An arginine is the most distinctive residue at this site, a long, positively charged side chain on a helix that also carries lysines and a patch of aliphatic residues. The target is a four helix bundle protein from the Patescibacteria group (the sequence may be one domain of it), and the binder is a 75-residue minibinder.

Target sequence: MEDKNKKYINSFSDLDVYQRLSRLRKVVLIKIIVKLPKEERYDLIDQMRRACKAACAILAEGFAKRFQINHWKKYLTDVIGECNEMIDHLTVVQDIYSEYVNKDSIQIIKNEYEIAIKQLVTLGKSWISYHQNK

Starting binder: MTNEARVLAIVAPFPTREILAMLDYVDRYLRSDDPEERERAFREASRDISPESARRFLRGFERLMRRYPASEWSQ

The two are predicted to dock like this:
């Protein structure tokens, strides 16, 4: 039996790490940046909005190009970069704006981005191993 | 209003930990038509959701799913 449906089912939205990054993007947008002071609108807020969205978008683009191994690796590295930028921005929120945003909420979100990074590393290793054993 | 925006409106009043669990449940609910998988997804998510929050969330989400069934979200 030829299983053409596996190829169709392998959308970027099926990736566990994409789903995690998408949920994180939603939480950052609705619970975190809305509480930051207006002075940050075109600085920290803008940077966080960009980074949490970029993590999702870059992963989706990379998935579309995953059969070109050097492209896939580059995109995954870039997604990890966006996750690290989010962790740094959230550290700034935690350190400077703890009176605006619950510190525990920030730590939960940071921990989730760390998990996403581990998933991205694993995803990259799995894909390289698969292609090397073709 | 998109269905994603409707879900976000339902979960927005809850603490961050509960929102993440609720959104994980919604993701798993939308990915499977299997009642057993949907129940498992909720059971796992409810570990991080208070009983009171769960009742309020489910009331809103089930009403949303009746009005905008999951099959219509992927068109």
């Amino acid at each position: 039996m030829e299983d053409k449906n596996k190829k169709y089912i392998n959308s970027f939205s099926d990736l566990d790490v994409y789903q995690r990054l998408s949920r994180l993007r939603k939480v950052v947008l609705i619970k975190i940046i809305v509480k930051l002071p207006k002075e940050e609108r075109y600085d920290l807020i803008d940077q966080m909005r960009r980074a949490c969205k970029a993590a999702c978008a870059i992963l989706a683009e990379g998935f579309a190009k995953r059969f070109q191994i050097n492209h896939w690796k580059k995109y995954l590295t870039d997604v990890i970069g966006e996750c690290n930028e989010m962790i740094d921005h959230l550290t700034v929120v935690q350190d400077i704006y703890s009176e605006y945003v619950n510190k525990d909420s920030i730590q939960i979100i940071k921990n989730e981005y760390e998990i996403a990074i581990k998933q991205l590393v694993t995803l990259g290793k799995s894909w390289i191993s698969y292609h090397q054993n073709k | 209003m998109t269905n994603e925006a409707r879900v976000l409106a339902i979960v927005a009043p809850f603490p961050t930990r509960e929102i993440l669990a609720m959104l994980d449940y919604v993701d798993r609910y939308l990915r499977s038509d299997d009642p057993e998988e949907r129940e498992r997804a909720f059971r796992e998510a409810s570990r991080d959701i208070s009983p009171e929050s769960a009742r309020r969330f489910l009331r809103g989400f089930e009403r949303l799913m009746r009005r905008y069934p999951a099959s219509e979200w992927s068109q």

Every structure and verdict here comes from computation, and no affinity has been measured.

That arginine is the target's Arg23. In the starting model, the binder's second helix surrounds it with Leu23, Asp24 and Asp27, both aspartates forming salt bridges to it. The same helix puts Leu20 against target Val27, and Thr16 and Arg17 against a second target helix bearing Ser105, Ile108 and Ile109. The binder's first helix and the following loop meet target Lys26, Ile30 and Lys31. All changes below are to the binder, and each design is built on the running best, initially this starting sequence.

The first design combines L20Q and D27Y, and it scores far below the start. Binder Leu20 loses its hydrophobic match to target Val27 by becoming polar, while tyrosine cannot supply the charge that pairs Asp27 with target Arg23. The model no longer places the binder reliably, and either substitution could be responsible.

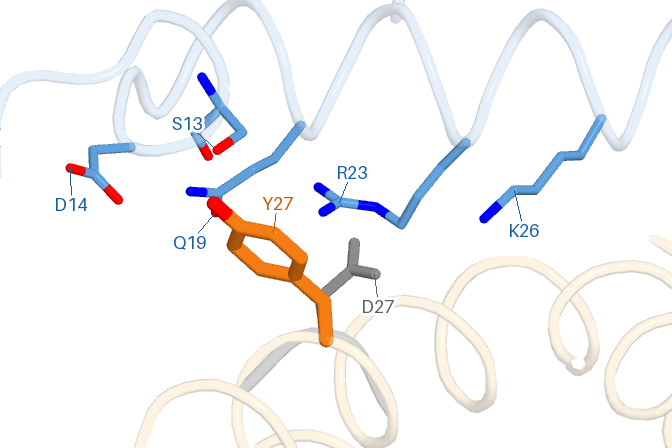
D27Y overlaid on the earlier pose near target Gln19, Arg23 and Lys26, with the old side chain gray, the new one orange and target residues blue. These views use one predicted model apiece and draw its polar contacts as dashes; the description keeps to bonds found in a majority of the models.

With F14W and D24Y, predicted binding is sharply reduced. Binder Phe14, in the loop, hydrogen bonds to target Lys31 through the backbone, and Asp24 pairs with target Arg23. The design adds bulk at both places and removes a charge, but with no dependable pose there are no new contacts to say which matters.

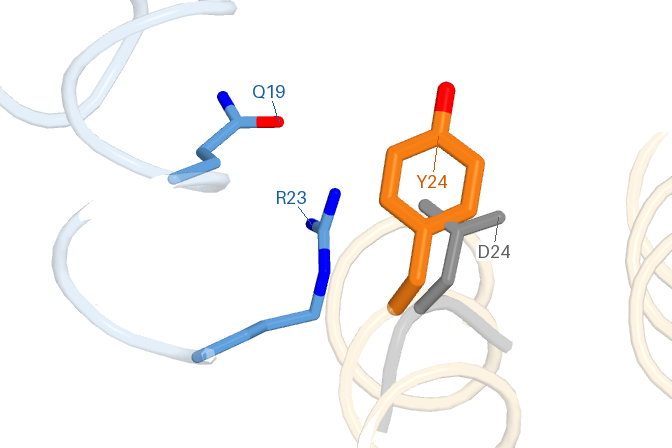
D24Y overlaid on the earlier pose beside target Gln19 and Arg23.

R17K together with R31H underperforms badly in silico. At one end of the second helix, binder Arg17 rests on target Ile108. At the other, binder Arg31 hydrogen bonds to the backbone of target Ser13, pairs with Asp14 and lies against Gln19. Histidine is shorter and mostly neutral, so it probably cannot do all that, though the lysine may also contribute to the uncertain placement.

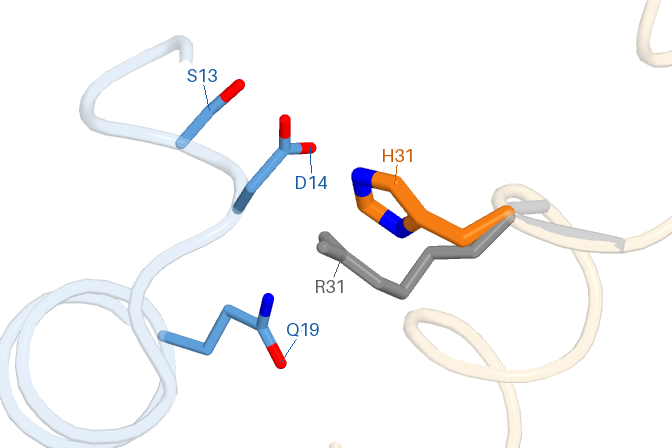
R31H overlaid on the earlier pose near target Ser13, Asp14 and Gln19.

Pairing F14I with D27R is predicted to destabilize the complex severely. Isoleucine puts a branched side chain in the binder's loop, and arginine replaces a salt bridge to target Arg23 with a like charge. Repulsion is a plausible reason that no trustworthy pose emerges, but the charge reversal is not tested alone.

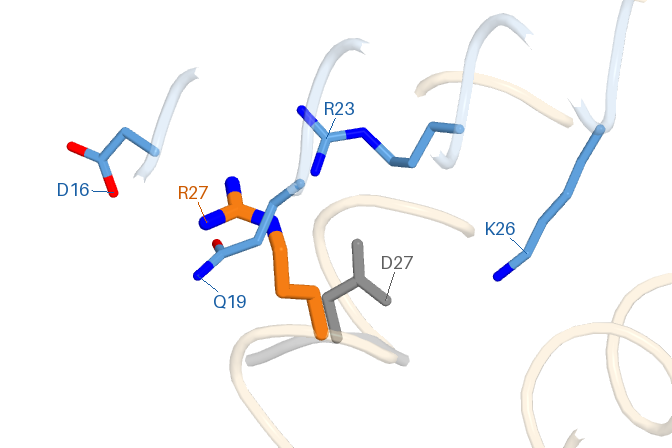
D27R overlaid on the earlier pose among target Asp16, Gln19, Arg23 and Lys26.

The combination of F14L, I19V and S53N also scores far below the start. Binder Phe14 and Ile19 both contact target Lys31 and both become smaller, while Ser53, in the fourth helix, has no regular partner on the target. These look like mild substitutions, and the old contacts don't explain why the docking becomes unreliable.

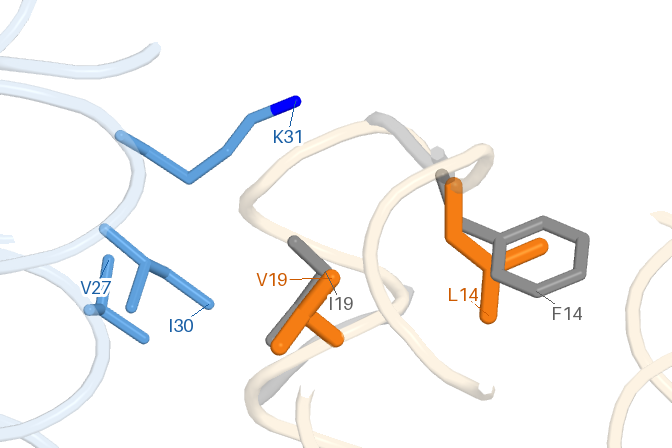
I19V and F14L overlaid on the earlier pose by target Val27, Ile30 and Lys31.

D24R, on its own, outperforms the start in silico and becomes the running best. Binder position 24 gives up its salt bridge to target Arg23, yet the new arginine still lies against that residue. Arginines can stack despite their like charges, and binder Asp27 is still there to offer a counter-charge, which may be why this works. Evidently the predictions do not need an acid at position 24.

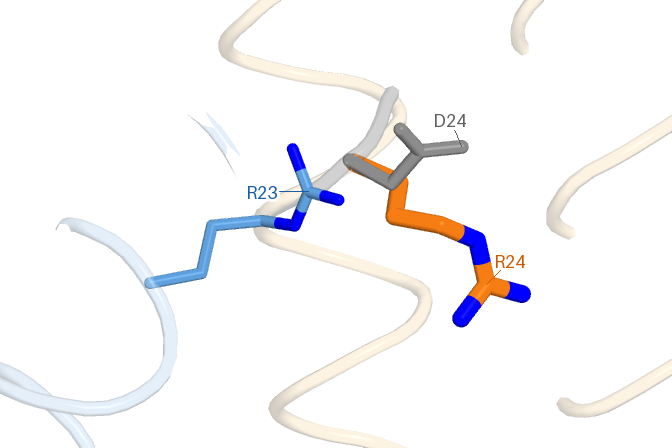
D24R next to target Arg23.

Adding A12G, L23M and R31V greatly reduces predicted binding. In the running best, binder Ala12 makes a backbone hydrogen bond to target Lys31, Leu23 sits against target Arg23 and Lys26, and Arg31 touches target Gln19. Glycine may loosen the first helix, methionine is more flexible than leucine, and valine has little reach. The pose becomes uncertain, with no way to divide the blame.

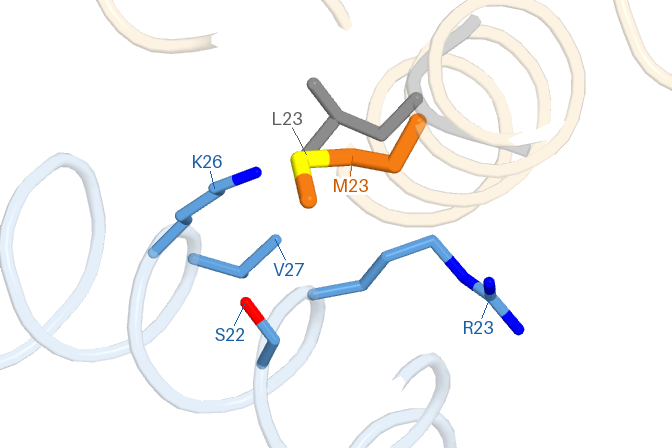
L23M overlaid on the earlier pose near target Ser22, Arg23, Lys26 and Val27.

A design carrying L8Y and R17L falls far below the running best. Binder Leu8 fits against target Ile30 and the aliphatic stem of Lys26, where a tyrosine may be too large. The other change shortens and neutralizes the residue resting on target Ile108. Crowding is only a guess, since the model finds no convincing arrangement.

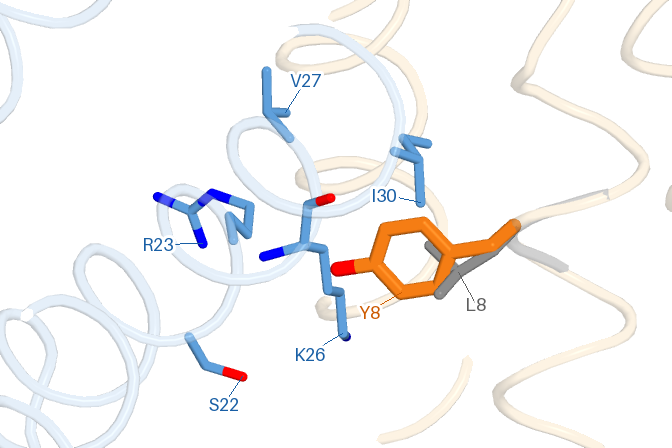
L8Y overlaid on the earlier pose near target Lys26, Val27 and Ile30.

I49M leaves predicted binding essentially unchanged and is not kept. Neither side chain at this binder loop position makes lasting contact with the target. Elsewhere, binder Arg17 comes off target Ile108 at no apparent cost, which suggests that this contact is dispensable.

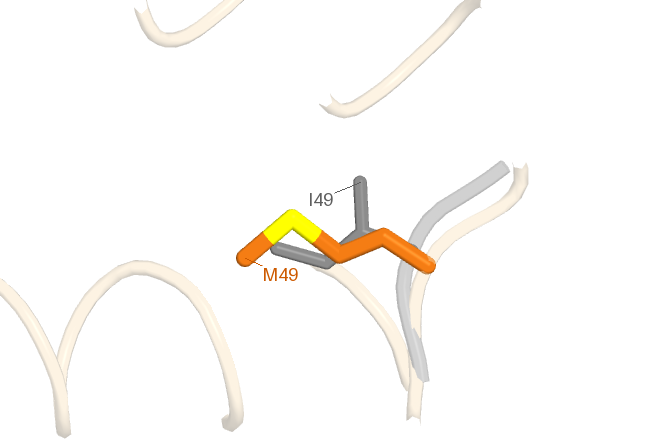
I49M, with no target residue close enough to draw.

F14L with L20F is predicted to stabilize the complex, and both are carried forward. Binder Leu14 keeps the backbone hydrogen bond to target Lys31. Where Leu20 reached only target Val27, Phe20 spreads across Arg23, Leu24, Val27, Ile108, Ile109 and Glu112, spanning both target helices. Binder Thr16 also picks up target Ile108 and Ile19 picks up Ile30, although Ala12 loses its bond to Lys31. A ring filling a largely hydrophobic groove is the likeliest explanation, but L20F is not isolated from F14L.

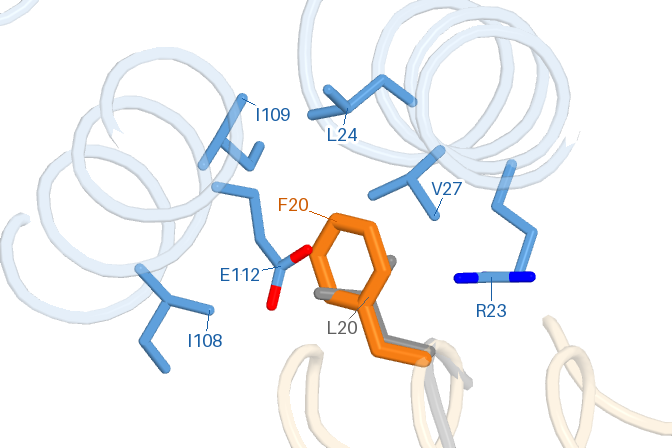
L20F among target Arg23, Leu24, Val27, Ile108, Ile109 and Glu112.

A41L underperforms the new running best in silico. The position is in the binder's third helix and stays clear of the target with either residue, so the contacts offer no explanation. The larger side chain might disturb the binder's own packing.

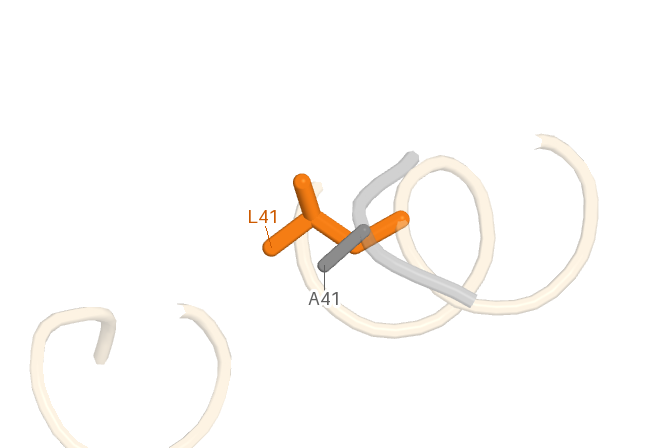
A41L, with no target residue within drawing range.

T16L is predicted to destabilize the complex strongly. Binder Thr16, near the beginning of the second helix, hydrogen bonds to target Ser105 and nestles against it and Ile108. Leucine has no hydroxyl and takes more room, and with it the binder has no well-defined placement. Because this is a single change, it is good evidence that the spot suits a small polar residue.

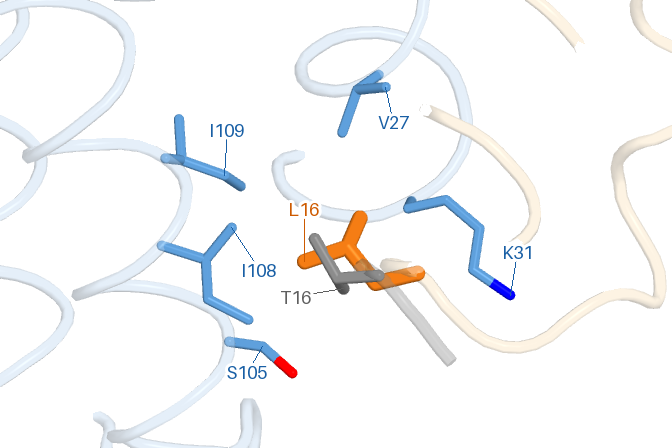
T16L near target Val27, Lys31, Ser105, Ile108 and Ile109.

Next come V11L, I19V, D34A and E44A, which together score above the running best and are all kept. Binder Val11 grazes target Ile30, whereas Leu11 has no persistent contact. Val19 only brushes target Val27, Ile30 and Lys31, where Ile19 sat firmly on the latter two. The alanines remove acids away from the interface, and binder Ala12 regains its backbone bond to Lys31. A subtle reseating may be involved, but no one change can take the credit. F14L and I19V are now both present, so their earlier poor showing probably reflects S53N or the different background.

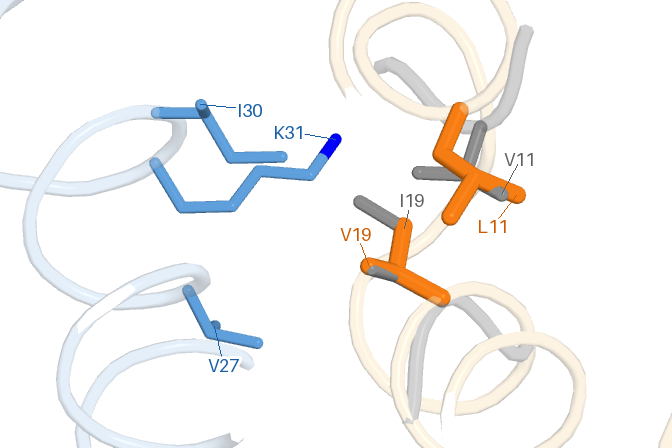
I19V and V11L beside target Val27, Ile30 and Lys31.

With A12S and P13G, predicted binding is heavily reduced. These binder residues sit where the first helix turns into the loop. Ala12 bonds to target Lys31 through the backbone and Pro13 lightly touches the same lysine, but neither replacement holds a contact. Exchanging rigid proline for flexible glycine may unsettle the turn, and serine may be a poorer fit beside target Ile30.

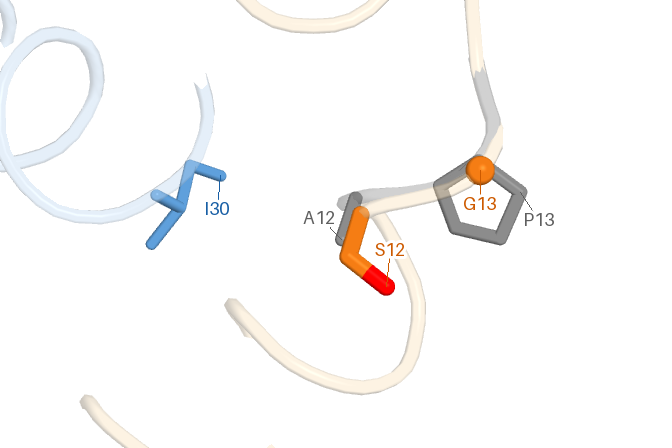
A12S and P13G near target Ile30.

P13W alone scores far below the running best and leaves the binding pose in doubt. Binder Pro13 has only a glancing contact with target Lys31, so the lost contact seems too small to account for this. Glycine and tryptophan differ greatly in size but both lack proline's backbone constraint, which points to a role in shaping the loop.

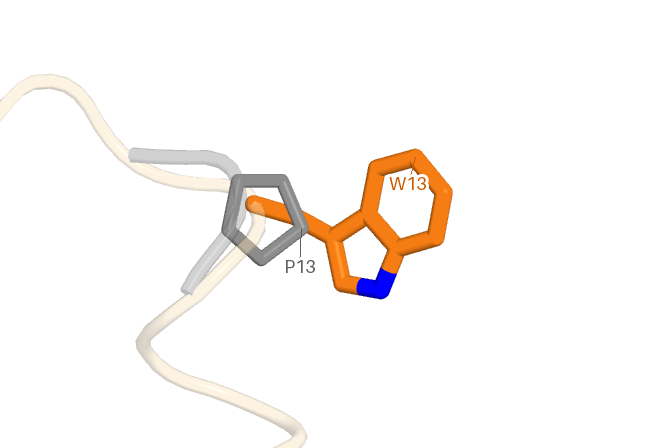
P13W overlaid on the earlier pose, with no target residue near enough to show.

E4Y underperforms in silico by a wide margin. Binder Glu4, early in the first helix, lies along target Lys26 and forms a salt bridge with it, while the neutral tyrosine finds no stable partner. The pose shifts, and binder Arg31 loses a salt bridge to target Asp14. The acid therefore seems to help hold the binder in register on this basic surface.

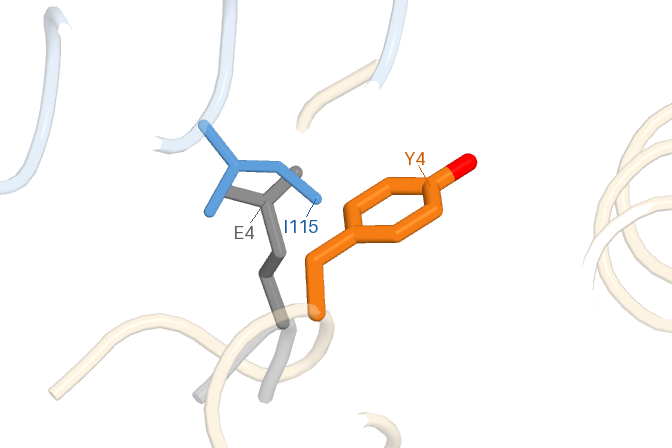
E4Y, with the old binder overlaid on the new pose and target Ile115 drawn.

With N3L, M65R and S74D, predicted binding is improved, and all three are kept. Binder positions 3 and 65, in the first and fourth helices, have no consistent target contact before or after. Neither does Ser74 in the tail, but Asp74 hydrogen bonds to target Ser22 and forms a salt bridge with Lys26. Binder Ala12 also comes to rest on target Ile30. The added acid is the most direct explanation, though its companions may contribute.

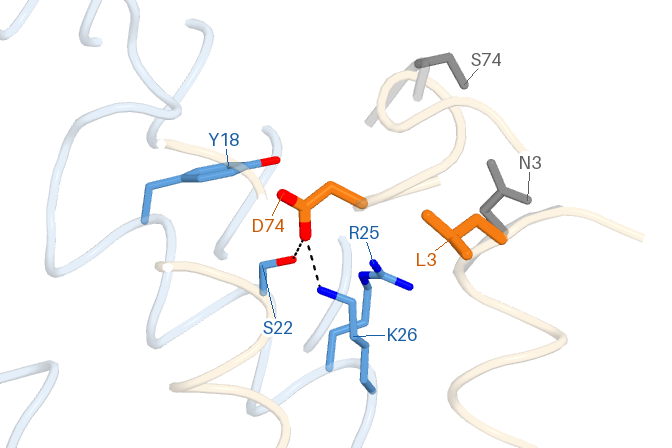
S74D and N3L, with the old binder overlaid on the new pose, near target Tyr18, Ser22, Arg25 and Lys26.

That design is the overall best. It scores far above the start, has a confidently predicted interface, and carries N3L, V11L, F14L, I19V, L20F, D24R, D34A, E44A, M65R and S74D.

Final binder: MTLEARVLAILAPLPTREVFAMLRYVDRYLRSDAPEERERAFRAASRDISPESARRFLRGFERLRRRYPASEWDQ

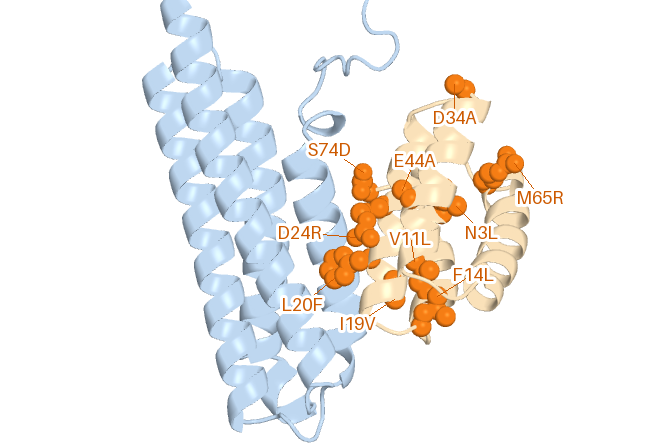
The final complex, with the target pale blue, the binder pale orange and side chains that differ from the start as orange spheres.

For this target, the predictions favor a hydrophobic center with polar anchors around it. At the center, an aromatic residue at binder position 20 bridges target Leu24 and Val27 to Ile108 and Ile109, with a small hydrogen-bonding threonine at 16 facing Ser105. Binder Leu8 and Leu23 cover the stem of target Lys26, joined by Trp73 in the final model, and Leu8 and Ala12 cover Ile30. Target Lys31 takes backbone hydrogen bonds from binder positions 12 and 14, with proline favored between them.

Around the edge, the predictions favor acids at binder position 4, which ends up paired with target Arg25 while still touching Lys26, and probably at 74, facing Ser22 and Lys26. Target Arg23 is best served here by Asp27 for charge and Arg24 for packing, and binder Arg31 reaches the backbone of Ser13. The clearest things to avoid are leucine at 16, tryptophan at 13, tyrosine at 4 and, less severely, leucine at 41. Replacing binder Leu8, Leu23, Asp27 or Arg31, or making position 20 polar, also looks risky, though those changes appear only in combination with others.